Student: Which surface of the target does this antibody Fv cover?

Tutor: A mostly helical face of a Pseudomonas EAL domain-containing protein, where charged side chains mingle with hydrophobic ones. Every structure and outcome here is computed, and none is measured.

Student: The target is MSRDGKDTVYCNIQMPLPQGRELLQLVAELRESGKHFALDSVLNEMQHELISSIEFVEEQLSGVGG

The starting design is VH: QVQLVQSGAEVKKPGASVKVSCKASGYTSGAVLISWVRQAPGQGIEWMGWIVLRLGVTNYAQKVQGRVTMTTDRSTSTAYMDLRSLRSDDTAVYYCARLVLKRDPNGDLYFKTDVWGQGTTVTVSS VL: DVVMTQSPLSLPVTLGQPASISCRSSQSVLDFKGNNYLNWFQQRPGQSPRRLIYKASNRDSGVPDRFSGSGSGTDFTLKISRVEAEDVGFYYCMQDLHYPDTFGGGTKVEIK

The two are predicted to dock like this:
């Protein structure tokens, strides 16, 4: 870690699956734009976390266990 | 065992299109990206884009944006890269790679490359 | 685009001797959590690329321990402690923090 957490913003949010999918698409578009270089690490993390969470929720809803 | 099998070599004229397939076999848990790169003869590697296999979300390199479409067929576990309006400088070996989303020991997410396709030679000549 | 500059472009080595390859990025690839988004790939003649190192210093599965990565921010190094005949080929660094992913120009390792 480059910092000890004293100046770190923590954001714990929840959203319905359809809004999560729309947000993932928006994050992808923001990255492709190249206009937000200062946010690259944040957008990269958001993209990975959204993919991970959406995949998990969709797997649960599809009944993968059954 | 996990394998990626790509479609065979293609010879095309300028202005044509090519569609390269990349079929995955084997099971994996977790989110999967299919990443596409190309390598012109005697040259280095150039990233073209990726697609999230189950979600269909894409990111394309700006150099090929507008000419490339990446898609997936979940029923056959196959990814496709369609490159249109071919030019002679699109002559290259095209590779797909499967990346699986993992957490490192600190809990941070990253995409781990677990397998590459064998490559597909596309030759564009008049 | 973030430019990745490798040196040397060609690296003749003697079997059993060490080899070292440098990679410099035009922008830092270090994120605020301390992760360096720097990867090393090997491409043997006629073969697909294979990732050796991720996050600057972590060996991928099945990569021999004679390969090691180091560096942070903009300056990175791949070392092969004792070169073997199978290590011949091209080596590429690649950054995946900043869009788009970009590769270095490659370093050819060959036995002299």
């Amino acid at each position: 870690m480059s910092r000890d957490g004293k100046d770190t913003v923590y954001c714990n949010i929840q959203m319905p699956l359809p809004q999560g999918r729309e947000l993932l698409q928006l994050v992808a578009e923001l990255r492709e734009s190249g206009k937000h270089f200062a946010l690259d690490s944040v957008l990269n993390e958001m993209q990975h976390e959204l993919i991970s969470s959406i995949e998990f929720v969709e797997e649960q809803l599809s009944g993968v266990g059954g | 065992q996990v394998q990626l099998v790509q479609s065979g070599a293609e010879v095309k004229k300028p202005g044509a299109s090519v569609k390269v397939s990349c079929k995955a076999s084997g099971y994996t848990s977790g989110a999967v990206l299919i990443s596409w790169v190309r390598q012109a003869p005697g040259q280095g590697i150039e990233w073209m884009g990726w697609i999230v296999l189950r979600l269909g979300v894409t990111n394309y390199a700006q150099k090929v944006q507008g000419r490339v479409t990446m898609t997936t067929d979940r029923s056959t576990s196959t990814a496709y890269m369609d490159l249109r309006s071919l030019r002679s400088d699109d002559t290259a070996v095209y590779y797909c790679a499967r990346l699986v989303l993992k957490r490192d020991p600190n809990g941070d997410l990253y995409f781990k490359t677990d397998v590459w396709g064998q490559g597909t030679t596309v030759t564009v000549s008049s | 685009d973030v430019v990745m500059t490798q040196s040397p472009l060609s690296l003749p080595v003697t079997l059993g001797q060490p080899a070292s390859i440098s990679c410099r990025s035009s922008q830092s690839v270090l994120d605020f959590k301390g992760n360096n988004y720097l990867n090393w790939f090997q491409q043997r003649p006629g073969q697909s690329p294979r990732r050796l190192i991720y996050k600057a210093s972590n060996r991928d599965s099945g990569v021999p321990d004679r390969f090691s990565g180091s560096g942070s921010g903009t300056d990175f190094t791949l070392k092969i402690s004792r070169v073997e005949a199978e290590d011949v080929g091209f080596y590429y660094c690649m950054q995946d923090l900043h869009y788009p992913d970009t590769f270095g120009g490659g370093t050819k390792v060959e036995i002299k």

I number each chain sequentially, marking antibody residues VH or VL and leaving the target's unmarked. What does changing VH leucine 53 to phenylalanine do?

Tutor: The mutant comes out ahead in the prediction and becomes the parent, the best design so far. Neither side chain holds a steady target contact from this CDR-H2 position, so contacts don't explain the gain.

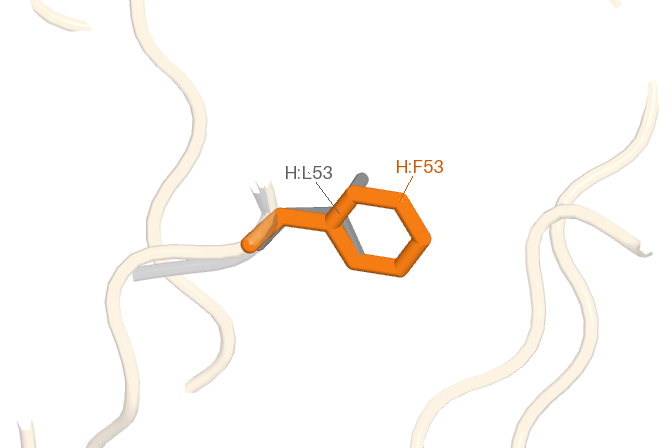
VH leucine 53 to phenylalanine, with no target residue close enough to draw; close-ups show old side chains gray, new ones orange and target residues blue. These views use one predicted model apiece and draw its polar contacts as dashes; the description keeps to bonds found in a majority of the models.

Student: And VH leucine 101 to serine, in CDR-H3?

Tutor: The modelled interface deteriorates, so leucine stays. It packs against His48 and Ser52, whereas serine only grazes Ser52. VH Asn59 also loses its hydrogen bond to the Ala28 backbone. Despite some new CDR-H2 packing, a small polar residue probably leaves this spot underfilled.

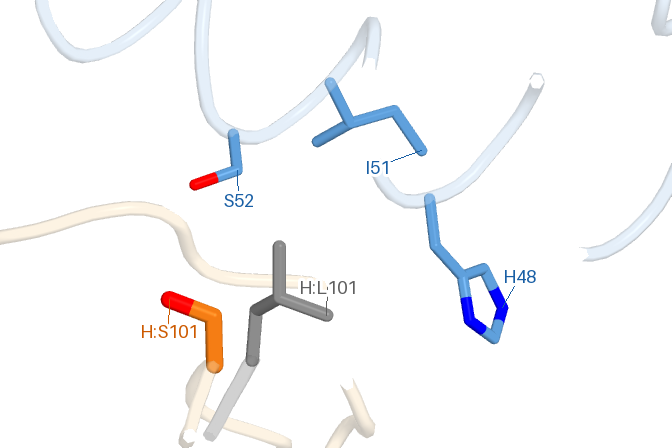
VH leucine 101 to serine, with His48, Ile51 and Ser52.

Student: What about VH asparagine 106 to glutamine?

Tutor: It is level with the parent, which we keep. Neither amide in this CDR-H3 position steadily meets the target. VH Asp108 gains a salt bridge to Arg3, but VL Lys33 brings a like charge near that arginine, perhaps offsetting it.

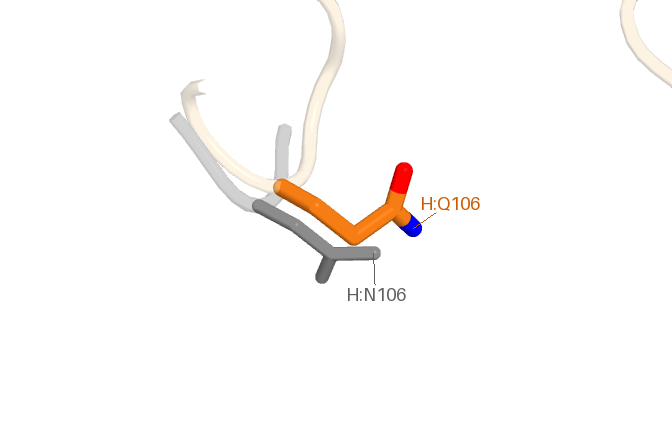
VH asparagine 106 to glutamine, with no target residue within drawing range.

Student: And VL asparagine 36 to glutamine, in CDR-L1?

Tutor: The prediction hardly moves, and asparagine remains. Both residues lack lasting target contacts. A hydrogen bond appears between the VH Leu109 backbone and His48, without evident benefit.

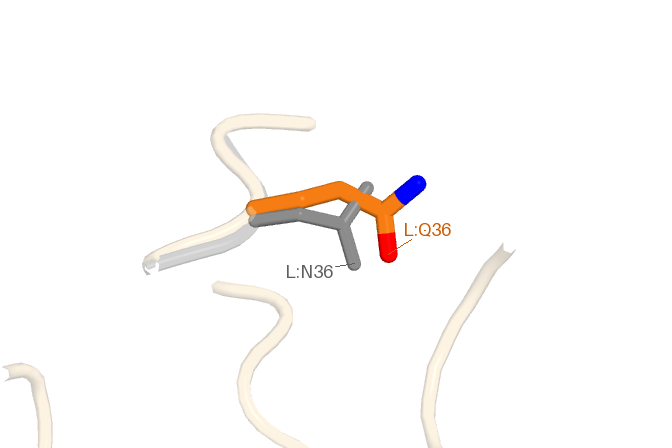
VL asparagine 36 to glutamine, with no target residue near enough to show.

Student: How does VH leucine 109 to isoleucine fare?

Tutor: It ties by the score and isn't adopted. Both isomers lie against His48 and Glu49, so this CDR-H3 contact seems indifferent to where the side chain branches.

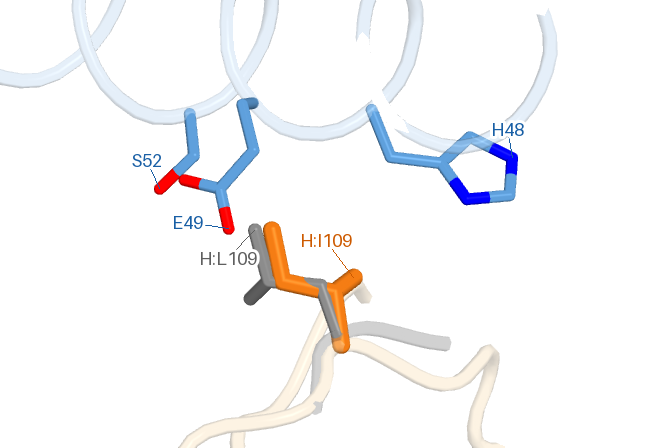
VH leucine 109 to isoleucine, with His48, Glu49 and Ser52.

Student: Suppose we change VH leucine 55 to arginine?

Tutor: That is predicted to impair binding, so the parent stands. Leucine in CDR-H2 rests on Ile54 and Glu55. Arginine instead forms a salt bridge with Glu58, but also lies against the similarly charged Arg21. Other contacts appear, while VH Phe111 leaves Ile51 and VH Asn59 loses its Ala28 bond. Lost hydrophobic packing and repulsion plausibly outweigh the gains.

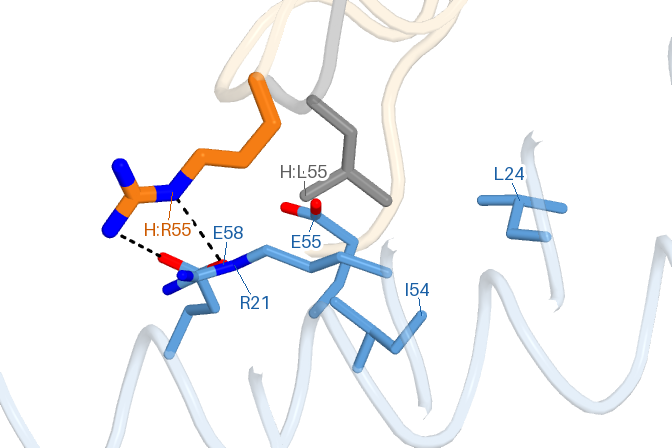
VH leucine 55 to arginine, with Arg21, Leu24, Ile54, Glu55 and Glu58.

Student: What happens with VH tryptophan 50 to leucine?

Tutor: The modelled interface improves, and this mutant becomes the parent. Tryptophan in CDR-H2 packs on Gln47, while leucine has no steady target contact. Removing the bulky ring may let neighbors settle, but the contacts themselves offer no explanation.

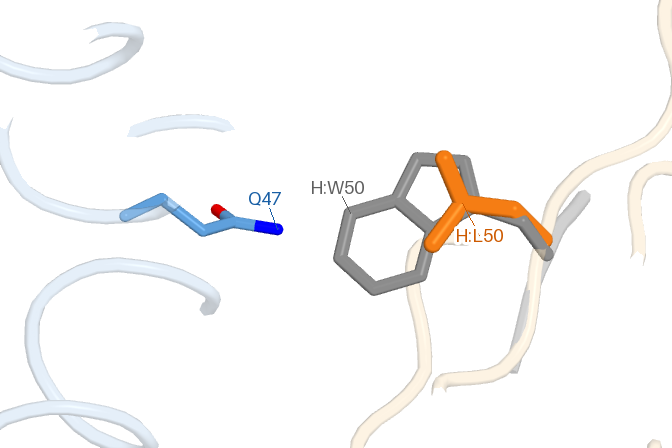
VH tryptophan 50 to leucine, with Gln47.

Student: And VH valine 52 to asparagine, in the same loop?

Tutor: It comes out far behind in the prediction, and we keep valine. Valine sits against Ile51, one hydrophobic side chain on another. The mutant has no reliable placement on the target, so its contacts can't be read. A polar amide probably suits that nonpolar spot poorly.

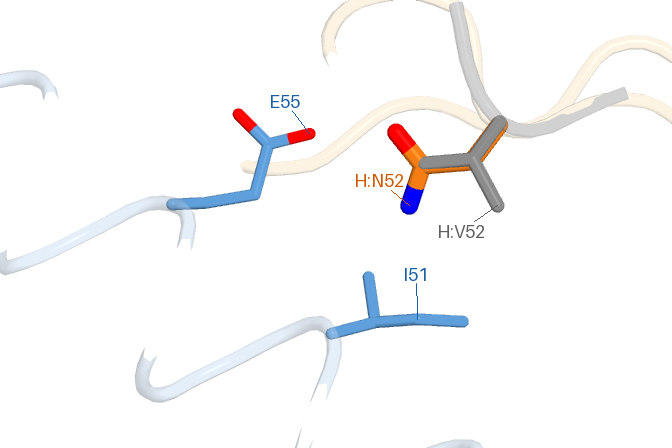
VH valine 52 to asparagine, laid onto the parent's pose, with Ile51 and Glu55.

Student: What of VL tyrosine 99 to methionine, in CDR-L3?

Tutor: This change is expected to enhance affinity and is carried forward. Both residues pack against Arg31 and Glu32, and flexible methionine may fit their hydrocarbon stems better than a rigid ring. The VL Phe32 backbone also gains a hydrogen bond to Arg3.

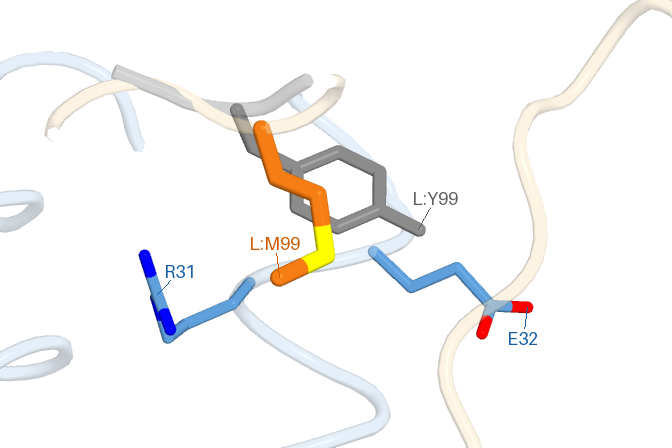
VL tyrosine 99 to methionine, with Arg31 and Glu32.

Student: How about VH leucine 109 to proline?

Tutor: Predicted binding is much the same, so leucine stays. Proline preserves the packing on His48 and Glu49, as isoleucine does, suggesting that several nonpolar shapes serve. VH Asp108 approaches the like-charged Glu45 and the Arg3 hydrogen bond disappears, at no clear cost.

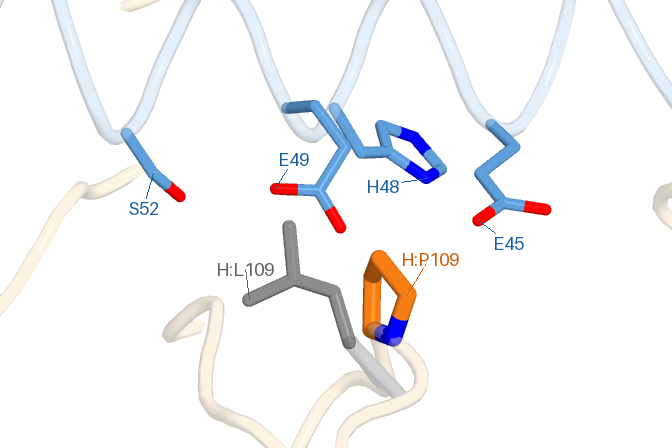
VH leucine 109 to proline, with Glu45, His48, Glu49 and Ser52.

Student: And VL aspartate 96 to serine, in CDR-L3?

Tutor: The mutant matches the parent by the score and is set aside. Either residue only brushes Arg31 and Asn44, so the charge seems dispensable. The Arg3 hydrogen bond is absent here too.

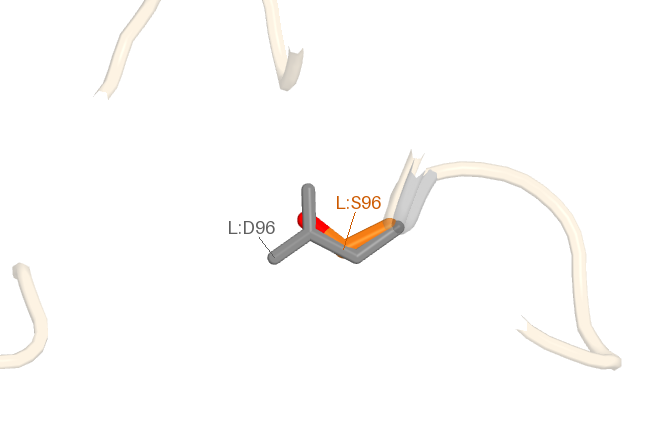
VL aspartate 96 to serine, with no target residue close enough to draw.

Student: What does VL histidine 98 to tryptophan do?

Tutor: It is expected to reduce affinity sharply, so histidine is retained. In CDR-L3 it packs on Phe37 and Asp40 and hydrogen-bonds to Asp40. Tryptophan keeps the packing and reaches Ser41, but loses that bond. VL Phe32 gains packing, yet VL Asp31 nears the like-charged Glu45 and VH Leu55 leaves Glu55. The larger ring likely disturbs the fit as well as costing a polar partner.

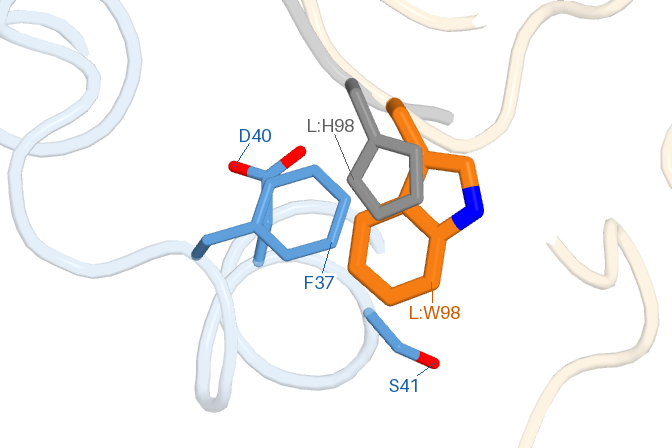
VL histidine 98 to tryptophan, with target Phe37, Asp40 and Ser41.

Student: And VL tyrosine 37 to leucine, in CDR-L1?

Tutor: The modelled interface holds steady, and tyrosine stays. Both side chains scarcely reach Asn44. VL Phe32 adds packing on Ser41 and Val42 and a backbone hydrogen bond to Ser41, with no apparent payoff.

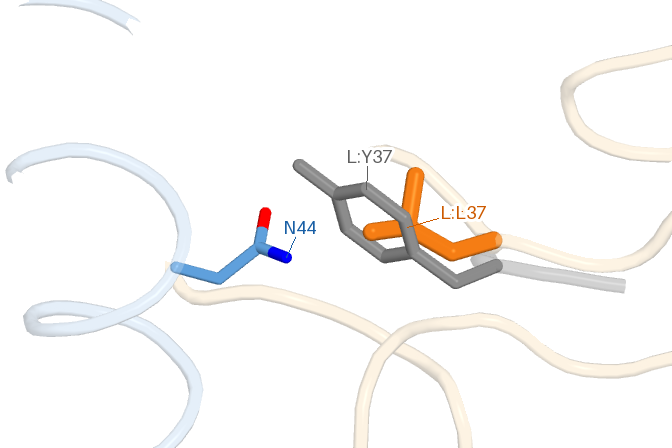
VL tyrosine 37 to leucine, with Asn44.

Student: What about VL tyrosine 37 to phenylalanine?

Tutor: This draws even in the prediction, leaving the parent in place. Phenylalanine also just skims Asn44, and the Arg3 hydrogen bond drops out. Taken with leucine, it suggests that neither the hydroxyl nor the ring matters much.

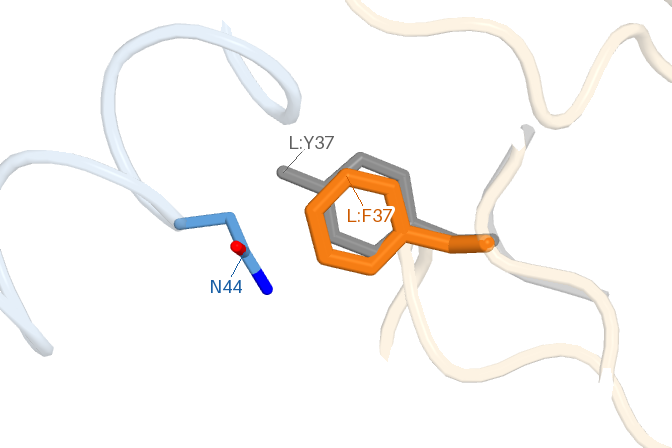
VL tyrosine 37 to phenylalanine, with Asn44.

Student: And VH arginine 54 to lysine, in CDR-H2?

Tutor: Expected affinity is essentially unchanged, so arginine remains. Both pack on Glu55, but the salt bridge moves from Glu55 to Glu59. VH Ala31 loses its Glu55 contact, and the Arg3 bond goes. This acidic stretch appears to accept either positive side chain.

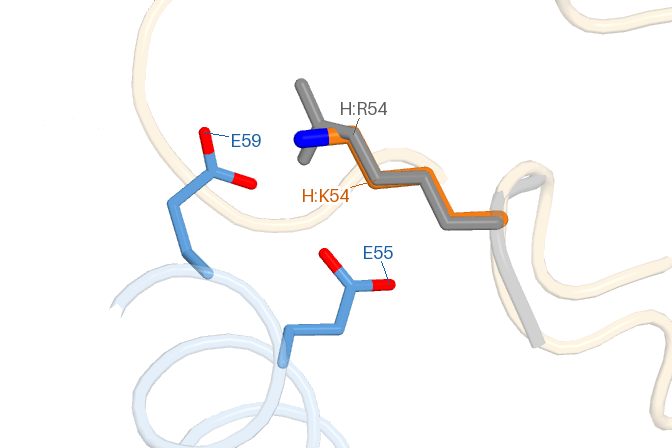
VH arginine 54 to lysine, with Glu55 and Glu59.

Student: Which design is best overall?

Tutor: The one combining VH leucine 53 to phenylalanine, VH tryptophan 50 to leucine and VL tyrosine 99 to methionine. It is far superior to the start by the score, and its interface is confidently predicted.

Its sequence is VH: QVQLVQSGAEVKKPGASVKVSCKASGYTSGAVLISWVRQAPGQGIEWMGLIVFRLGVTNYAQKVQGRVTMTTDRSTSTAYMDLRSLRSDDTAVYYCARLVLKRDPNGDLYFKTDVWGQGTTVTVSS VL: DVVMTQSPLSLPVTLGQPASISCRSSQSVLDFKGNNYLNWFQQRPGQSPRRLIYKASNRDSGVPDRFSGSGSGTDFTLKISRVEAEDVGFYYCMQDLHMPDTFGGGTKVEIK

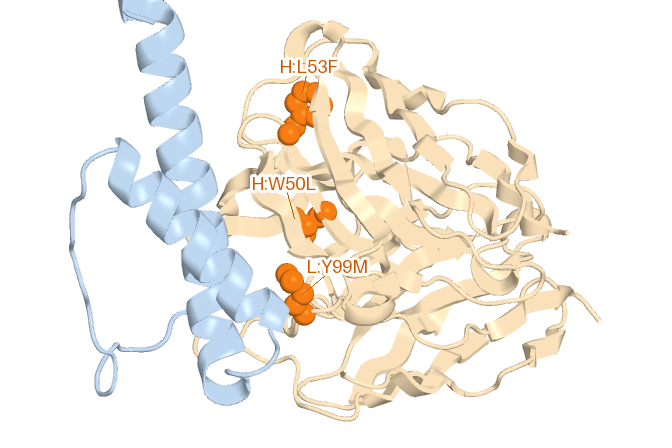
The whole final complex, target pale blue and binder pale orange, with side chains that differ from the start as orange spheres.

Student: So what does this target want from a binder?

Tutor: The predictions favor hydrophobic side chains along the helix from His48 to Glu55: VH Val52 on Ile51, VH Leu101 on His48 and Ile51, and VH Leu55 on Ile54 and Glu55. They favor VL His98 pairing with Asp40 beside target Phe37, and flexible VL Met99 against Arg31 and Glu32. VH Leu50 and VH Phe53 help for reasons the contacts leave open.

VH 109 accepts several nonpolar shapes, and VH 54 either arginine or lysine. The salt bridges from VH Arg103 to Glu49 and VL Lys33 to Glu45 persist, though their worth is untested.

The predictions argue against a polar amide at VH 52, a small polar residue at VH 101, arginine at VH 55 near Arg21, and a bulkier ring at VL 98 that gives up the bond to Asp40.